The binder covered a largely helical surface of TusC, a sulfurtransferase complex subunit from Motilimonas, together with adjoining loops. This surface mixed charged side chains with exposed hydrophobic ones. All structures and binding effects described here were predicted by computation, and none was measured.

The target sequence was: MKLAILNTQAPHGNANARESLDAVLALSAFTEQLTVLFSGDGVYQLQPNQQPQAIMQRHIEPMFKLLDLYDVESVFVSLEDCQQRHLDPTQLAIPVTALSASDFNQVLQQQQYLIKF

The starting design was an antibody Fv: VH: DVQLQESGPSLVKPSQTLSLTCSVTGDDITYDLWSWIRKFPGNRLEYMGFVYGTGAIKYNPSLKSRISITRDTSKNQYYLDLNSVTTEDTATYYCANDSLDYWGQGTLVTVSA VL: DIVLTQSPATLSVTPGNSVSLSCRASQSVYVQLHWYQQKSHESPRLLIKYINSLESGIPSRFSGSGSGTDFTLSINSVETEDFGMYFCQQGKGSLDTFGGGTKLEIK

Co-folded model of the target and the binder:
């Protein structure tokens, strides 16, 4: 079963980042084909924290450790959305694979279920 | 502000179980990873393991099956149990949050006959 | 296991001079390299996340650099309150590890 979690929102103190993390934990126990994606303002969740605001940092550290613990290897980011926001995909807080717009959409089209946050 | 505080015995006899409590205020433990770290005499730090607030765990393999990290979200506390201690387990024990930017004060536990 | 090797083990410095502390990883830790200070009878204090991101409230005389396996913590114009232990820590895997530490002491 191919399942995807798509993160689209900036890390501005809402519950969506925590709900996405809980979904990673719950779904990683039931499928080996979990894909985690970041697009739009969601790419800001991947920034290394250079500010005292802790919300993004606390969210991303647990996610990285849980992804590693459950061997989730398919972690993707939209290259176009990173470029538009002046983010270098190789300098983000967790290892991700940057996908072209066409490849990103192809990954989404291959999923049987999609949970968007 | 997030605050963490360790509590438990300061002296434990060899072969017994070391049991510590971390009390967390200023945050809900359900949503983060919560860690135990210890510092040996001689200033070496060892990461012992974590519990995610909904139950996922990871332990340092060097502690084998001696370690258990659990939590009680209704009390906003998480716990360390270390079985079959020896004098080599004498250390200062810290609890800390997921990014290791909030640490408890630390509690020295001496293992001695 | 990712081993972090810190050098030197002890660094003696006169206040006002600048120093650099080394951390070398046994394999790439990507950007997941962090620095802590620990003074006597205190808990560790996070200084720098992700190689070079200075934590809030940490003086700008602290900076971090490096990539992959070789990392450096720099302190420009060491002040008397800077003496203590310094640790690097990696977070690439689910299991963090720490370096053996560098003791910064007054010359």
């Amino acid at each position: 079963m191919k399942l995807a979690i798509l993160n689209t929102q900036a890390p501005h103190g809402n519950a969506n980042a925590r709900e996405s993390l809980d979904a990673v934990l719950a779904l990683s126990a039931f499928t080996e084909q979990l894909t985690v994606l970041f697009s739009g303002d969601g790419v800001y969740q991947l920034q290394p924290n250079q500010q005292p605001q802790a919300i993004m940092q606390r969210h991303i550290e647990p996610m990285f450790k849980l992804l590693d613990l459950y061997d989730v290897e398919s972690v993707f980011v939209s290259l176009e959305d990173c470029q538009q926001r002046h983010l270098d995909p190789t300098q983000l807080a967790i290892p991700v694979t940057a996908l072209s717009a066409s490849d990103f959409n192809q990954v989404l089209q291959q999923q049987q279920y999609l949970i968007k946050f | 502000d997030v605050q963490l505080q360790e509590s438990g015995p300061s002296l434990v006899k060899p072969s017994q179980t070391l049991s510590l409590t971390c009390s967390v205020t200023g945050d809900d433990i359900t949503y983060d990873l919560w860690s135990w770290i210890r510092k040996f005499p001689g200033n070496r730090l060892e990461y012992m393991g974590f519990v995610y607030g909904t139950g996922a765990i990871k332990y340092n393999p060097s502690l084998k099956s001696r370690i258990s990290i659990t939590r009680d979200t209704s009390k906003n506390q998480y716990y360390l149990d270390l079985n079959s201690v020896t004098t080599e387990d004498t250390a200062t024990y810290y609890c800390a949050n997921d990014s290791l930017d909030y640490w408890g004060q630390g509690t020295l536990v001496t293992v001695s006959a | 296991d990712i081993v972090l090797t810190q050098s030197p083990a002890t660094l003696s410095v006169t206040p006002g001079n600048s120093v650099s502390l080394s951390c070398r990883a046994s394999q790439s830790v990507y950007v997941q390299l962090h620095w802590y200070q620990q003074k006597s009878h205190e808990s560790p204090r996070l200084l720098i996340k992700y190689i070079n991101s200075l934590e809030s409230g940490i003086p700008s005389r602290f900076s971090g650099s490096g990539s992959g396996t070789d990392f450096t913590l720099s302190i420009n114009s060491v002040e008397t309150e800077d003496f203590g232990m310094y640790f690097c820590q990696q977070g690439k895997g689910s299991l963090d590890t720490f370096g053996g530490g560098t003791k910064l002491e007054i010359k």

Residues were numbered sequentially along each chain, not by an antibody convention. Each mutant was built on and compared with the reference, the best design up to that point, which was initially the starting design.

The first mutant changed Y to D at heavy-chain position 31, in CDR-H1, and left predicted binding about the same. The tyrosine had rested against target R18, whereas the aspartate formed a salt bridge with it. Heavy-chain D98 also gained a salt bridge with target K65. The new charge pairing may only have compensated for the lost aromatic contact, and the mutation was not kept.

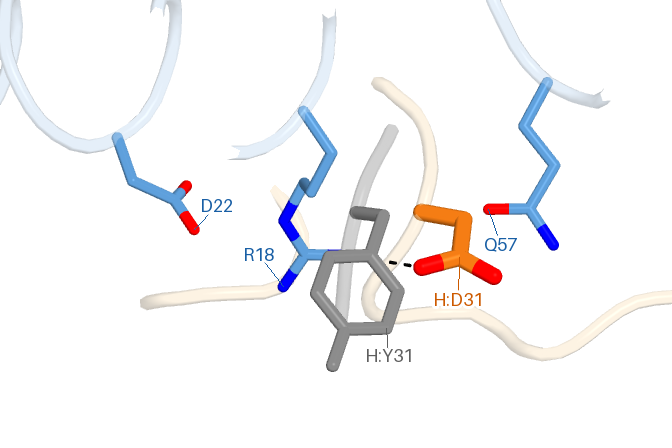
Heavy-chain Y to D at position 31, with the old side chain in gray, the new one in orange and target R18, D22 and Q57 in blue. Each close-up shows one of several predicted models, with close polar atoms joined by dashes; a bond that most other predictions lack is treated as absent in the text.

Changing D to A at heavy-chain position 98 together with K to I at light-chain position 92 was predicted to improve binding. In CDR-H3, the alanine preserved the aspartate's contact with target P62. In CDR-L3, the lysine had only grazed target F64, and the isoleucine lay loosely against F64 and P95. Both mutations removed a charge beside nonpolar surface, which plausibly lowered the cost of shedding water there, although their contributions were not separated. This mutant became the reference.

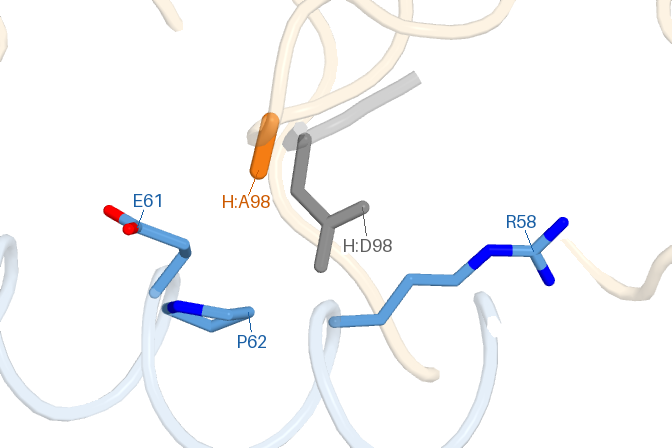
Heavy-chain D to A at position 98, with target R58, E61 and P62.

A mutant with G to D at light-chain position 91 came out behind in the prediction and was dropped. This CDR-L3 glycine had been in slight contact with target F64. The aspartate brought a negative charge close to target E61, so repulsion was a likely cause. The salt bridge between heavy-chain D27 and target R58 was also lost.

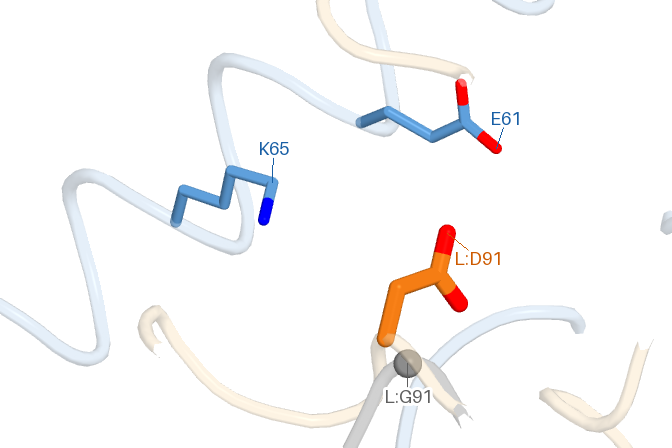
Light-chain G to D at position 91, with target E61 and K65.

The calculation was essentially indifferent to D to E at light-chain position 96, and the reference stood. Either acid at this CDR-L3 position formed a salt bridge with target K65, so the extra length appeared tolerable. Nearby, target D68 lost its hydrogen bonds with light-chain S94 but gained a salt bridge with heavy-chain K58, changes that may have offset each other.

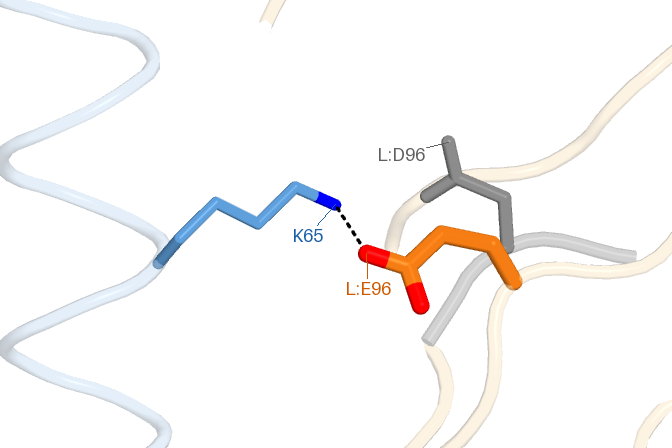
Light-chain D to E at position 96, with target K65.

Y to D at heavy-chain position 31 was then repeated on the current reference, where it was favored by the calculation and carried forward. As before, a salt bridge with target R18 replaced the aromatic contact. This time light-chain Y30 also settled against target T90, and light-chain Q32 gained a hydrogen bond to target E61. Because the local exchange was the same in both backgrounds, the benefit seemed to depend on how the rest of the interface was seated.

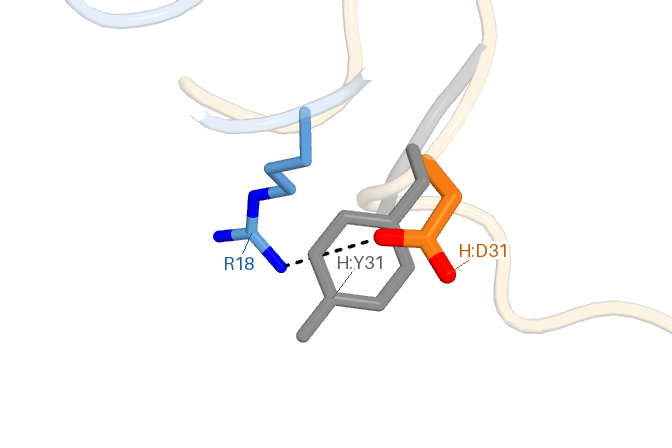
Heavy-chain Y to D at position 31, with target R18.

Two heavy-chain mutations, Y to K at position 52 and A to M at position 98, were together predicted to impair binding severely and were discarded. The mutant could not be placed reliably on the target. In the reference, Y52 of CDR-H2 covered target L21, L25 and L66 and hydrogen-bonded to D22, while A98 sat against P62. Lysine would be a poor match for the leucine patch, and methionine might have crowded the proline, but neither explanation was tested alone.

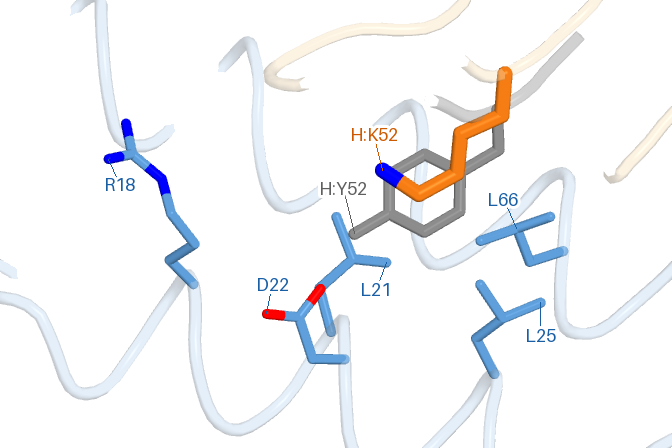
Heavy-chain Y to K at position 52, with target R18, L21, D22, L25 and L66.

The next mutant combined D to Y at heavy-chain position 31 with Y to W at heavy-chain position 52. It came out far behind in the prediction and was not retained. The restored tyrosine gave up the salt bridge with target R18. The tryptophan still covered the target leucines and reached P62, but lost the hydrogen bond to D22. Light-chain hydrogen bonds to target E61 and K65 also disappeared. A larger hydrophobic contact apparently did not make up for the polar losses, though the reversion could have explained part of the decline.

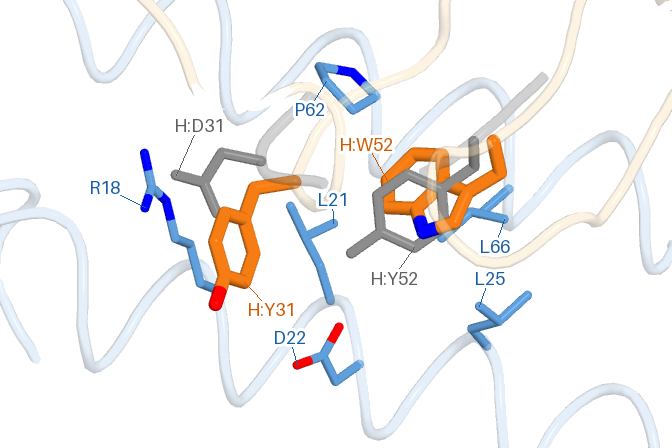
Heavy-chain Y to W at position 52 and D to Y at position 31, with target R18, L21, D22, L25, P62 and L66.

On the light chain, Y to V at position 30 with G to E at position 93 was strongly disfavored by the calculation and set aside. Y30 of CDR-L1 had lain along a target loop, contacting T90, I94 and P95 and hydrogen-bonding to its backbone. Valine, shorter and without a hydroxyl, only brushed that loop. The glutamate in CDR-L3 made marginal contact with target K65 and D68 and formed no salt bridge. The lost loop contacts were the most visible difference, but the added charge may also have mattered.

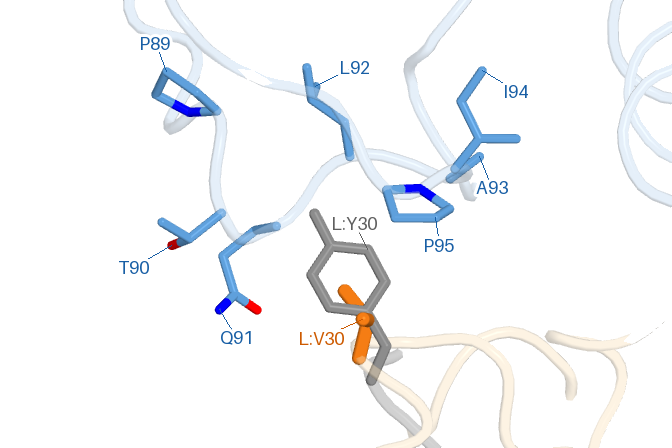
Light-chain Y to V at position 30, with the target loop from P89 to P95.

With S to A at heavy-chain position 99, the design came out ahead in the prediction and became the reference. The CDR-H3 serine had made only glancing contact with target R58 and E61. Alanine fitted against both, and heavy-chain Y102 also met R58. Removing a hydroxyl that had no hydrogen-bond partner on the target probably allowed a closer approach.

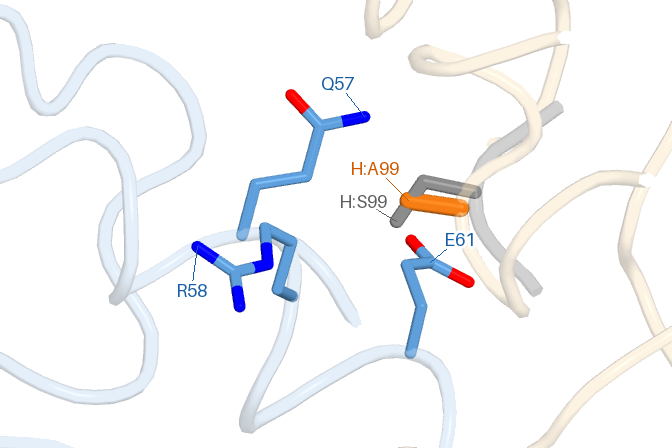
Heavy-chain S to A at position 99, with target Q57, R58 and E61.

Predicted binding was greatly impaired by D to S at heavy-chain position 101 combined with D to Y at light-chain position 96, and neither was kept. No dependable bound arrangement emerged. In the reference, heavy-chain D101 of CDR-H3 had contacted target R58, and light-chain D96 had paired with target K65. Each mutation thus removed an acid beside a basic target residue, and either could have been responsible.

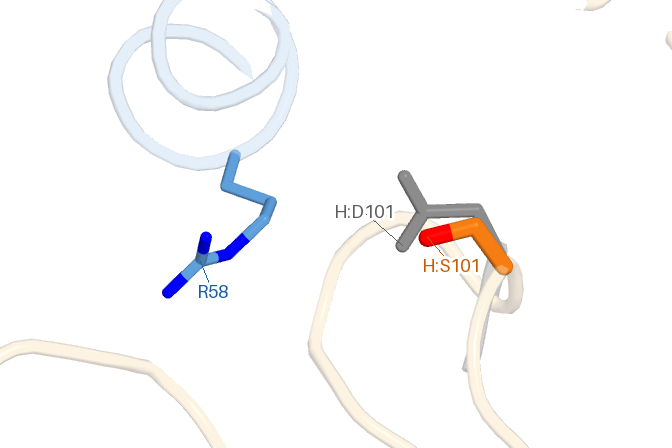
Heavy-chain D to S at position 101, overlaid on the earlier design's pose, with target R58.

G to T at light-chain position 93 made little difference to the prediction and was not adopted. Like the glycine, the threonine only skirted target K65 and D68. A few contacts elsewhere lapsed, including that of heavy-chain Y102 with target R58. The position appeared to have room for a small neutral side chain without gaining from it.

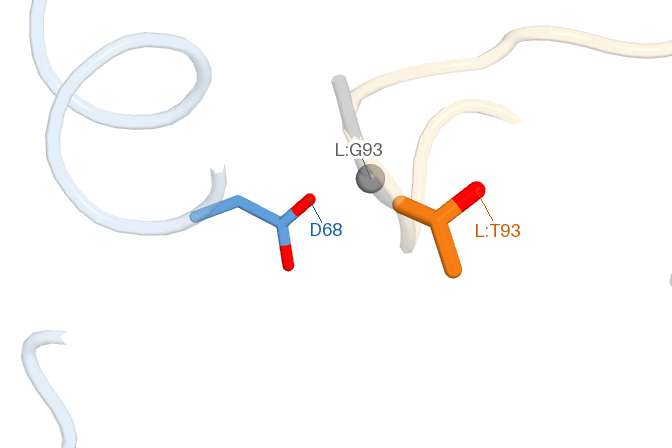
Light-chain G to T at position 93, with target D68.

The calculation favored Q to R at light-chain position 32, and this mutant became the reference. The CDR-L1 glutamine had hydrogen-bonded to target E61 and the backbone of A93 while lying against F64. Arginine kept the A93 and F64 contacts, reached I94 and formed a salt bridge with E61. Its long aliphatic stem and charged tip seemed well suited to a hydrophobic patch bordered by an acid, outweighing a few contacts lost elsewhere.

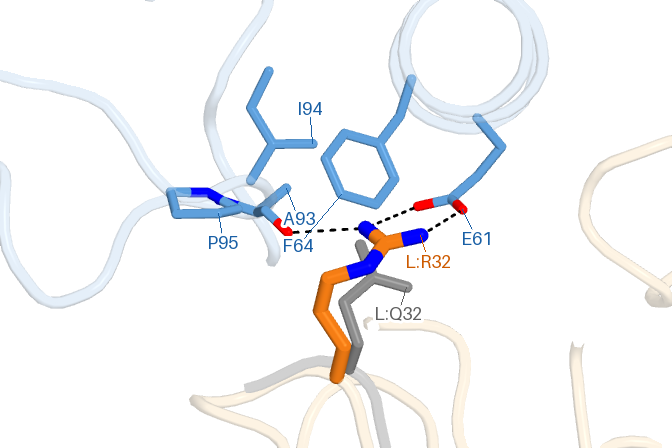
Light-chain Q to R at position 32, with target E61, F64, A93, I94 and P95.

A single mutation, D to F at light-chain position 96, was predicted to impair binding severely and was rejected. The binder's placement became uncertain, and phenylalanine could not have reproduced the salt bridge with target K65. Since glutamate had been tolerated, the position appeared to need a negative charge, although the bulk of the ring may have contributed.

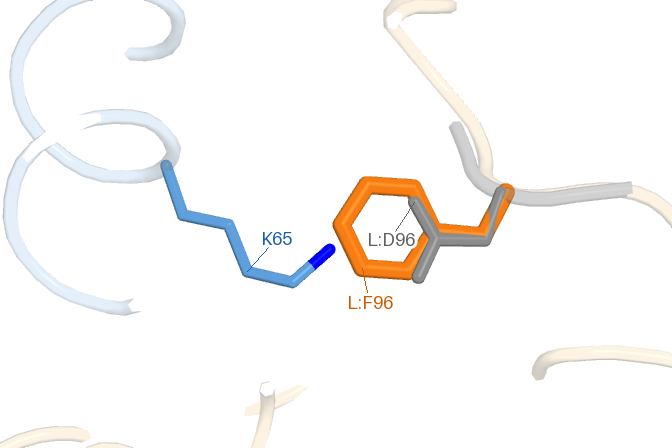
Light-chain D to F at position 96, overlaid on the earlier design's pose, with target K65.

L to R at heavy-chain position 33 fell far behind the reference in the prediction and was discarded. The CDR-H1 leucine had nestled against target P62, K65 and L66, whereas the mutant yielded no trustworthy complex. Arginine would have put a long, positive side chain into a mostly nonpolar site next to a lysine, a likely mismatch in both size and charge.

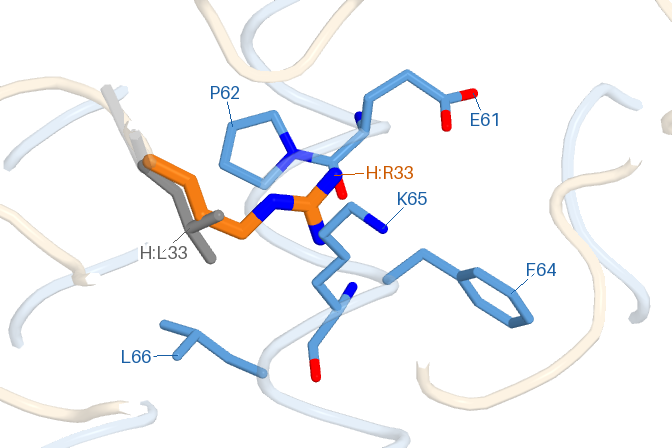
Heavy-chain L to R at position 33, overlaid on the earlier design's pose, with target E61, P62, F64, K65 and L66.

Pairing G to D at heavy-chain position 55 with D to G at light-chain position 96 was heavily disfavored by the calculation, and the reference was retained. The binding mode could not be assigned with confidence. Heavy-chain G55, in CDR-H2, had been at the fringe of the interface near target Y70, and its share of the effect was unknown. Glycine at light-chain position 96 removed the partner of target K65 without adding bulk, consistent with a need for the acid itself.

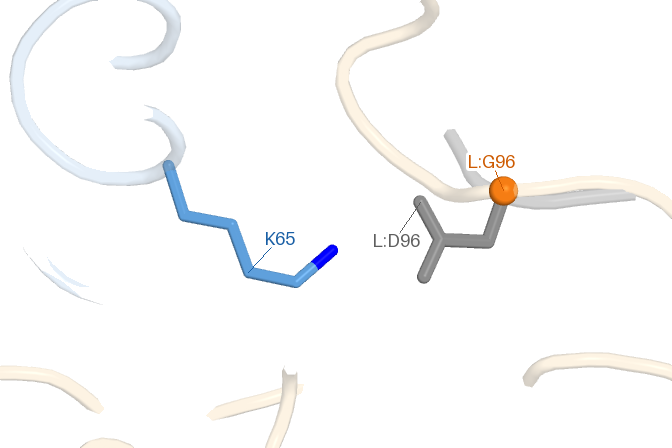
Light-chain D to G at position 96, overlaid on the earlier design's pose, with target K65.

The light-chain mutations Y to L at position 30 and S to Y at position 53 were together predicted to impair binding and were not carried forward. Leucine kept only the contact with target P95, losing the tyrosine's broader coverage and its hydrogen bonds to the backbone of T90 and L92. In CDR-L2, the new tyrosine lay against target P48 and N49, which serine had scarcely reached. Light-chain S94 gained hydrogen bonds to target K65 and D68, but these additions apparently did not offset the loss at the loop.

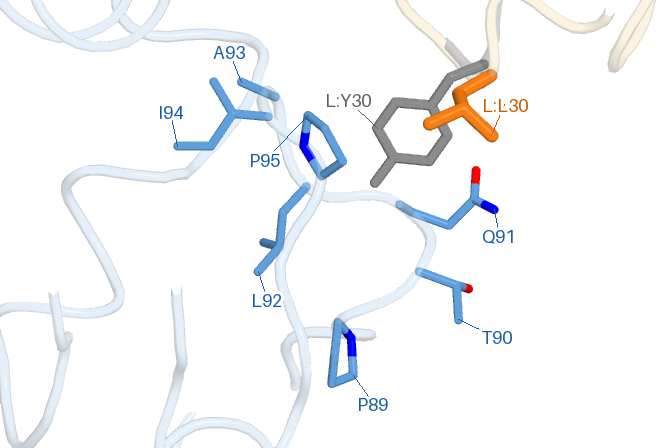
Light-chain Y to L at position 30, with the target loop from P89 to P95.

D to L at heavy-chain position 31 with Y to L at light-chain position 30 came out behind in the prediction, leaving the reference unchanged. The heavy-chain leucine touched target R18 but could not pair with its charge, and the light-chain leucine again held only target P95. Heavy-chain contacts with target L21, E61 and L69 were also lost, while light-chain S94 regained hydrogen bonds. Every mutant lacking light-chain Y30 had been disfavored, which suggested that it mattered, although it was never replaced alone.

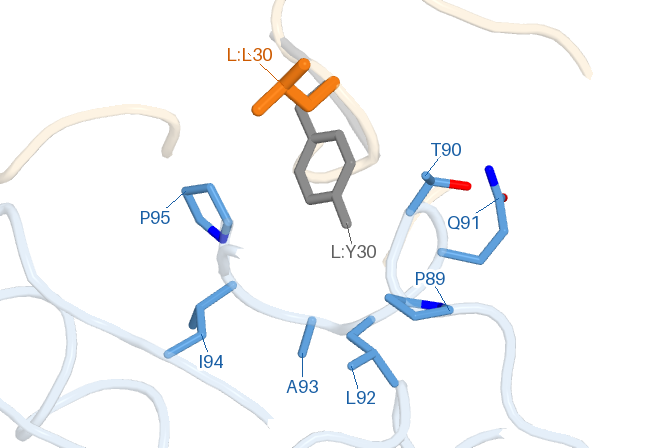
Light-chain Y to L at position 30, with target P89, T90, Q91, L92, A93, I94 and P95.

The best design overall was the reference established by Q to R at light-chain position 32. It also carried light-chain I92 and heavy-chain D31, A98 and A99. It came out far ahead of the starting design in the prediction, with a confidently modelled interface.

Its sequence was: VH: DVQLQESGPSLVKPSQTLSLTCSVTGDDITDDLWSWIRKFPGNRLEYMGFVYGTGAIKYNPSLKSRISITRDTSKNQYYLDLNSVTTEDTATYYCANAALDYWGQGTLVTVSA VL: DIVLTQSPATLSVTPGNSVSLSCRASQSVYVRLHWYQQKSHESPRLLIKYINSLESGIPSRFSGSGSGTDFTLSINSVETEDFGMYFCQQGIGSLDTFGGGTKLEIK

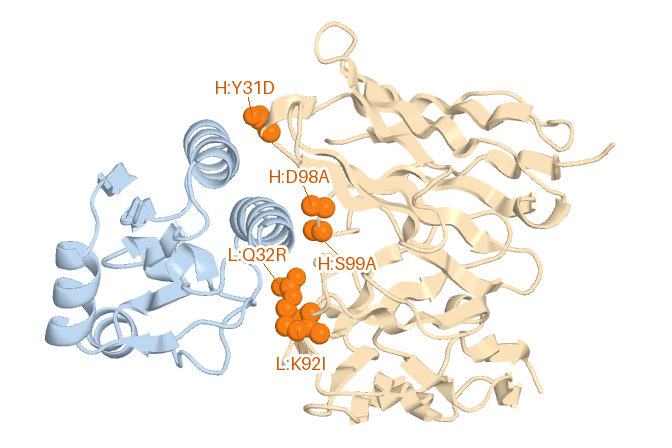
The whole final complex, with the target in pale blue, the binder in pale orange and the side chains that differ from the start as orange spheres.

Overall, the predictions favored complementary charges around close nonpolar contacts. Target K65 called for an acid at light-chain position 96, either D or E, and target E61 for arginine at light-chain position 32. Target R18 and R58 were met by CDR-H1 aspartates, with heavy-chain D31 helping in one of the two backgrounds tested. The favored designs kept heavy-chain L33 against target P62 and L66, along with two tyrosines that combined ring contact with hydrogen bonding: heavy-chain Y52 at the target's leucine patch and D22, and light-chain Y30 along the target loop from T90 to P95. Small nonpolar residues suited heavy-chain positions 98 and 99 beside target E61 and P62, and isoleucine was accepted at light-chain position 92. The predictions argued against an acid at light-chain position 91 near target E61, arginine at heavy-chain position 33 and loss of the acid facing target K65. On the less direct evidence of double mutants, they also argued against replacing either tyrosine.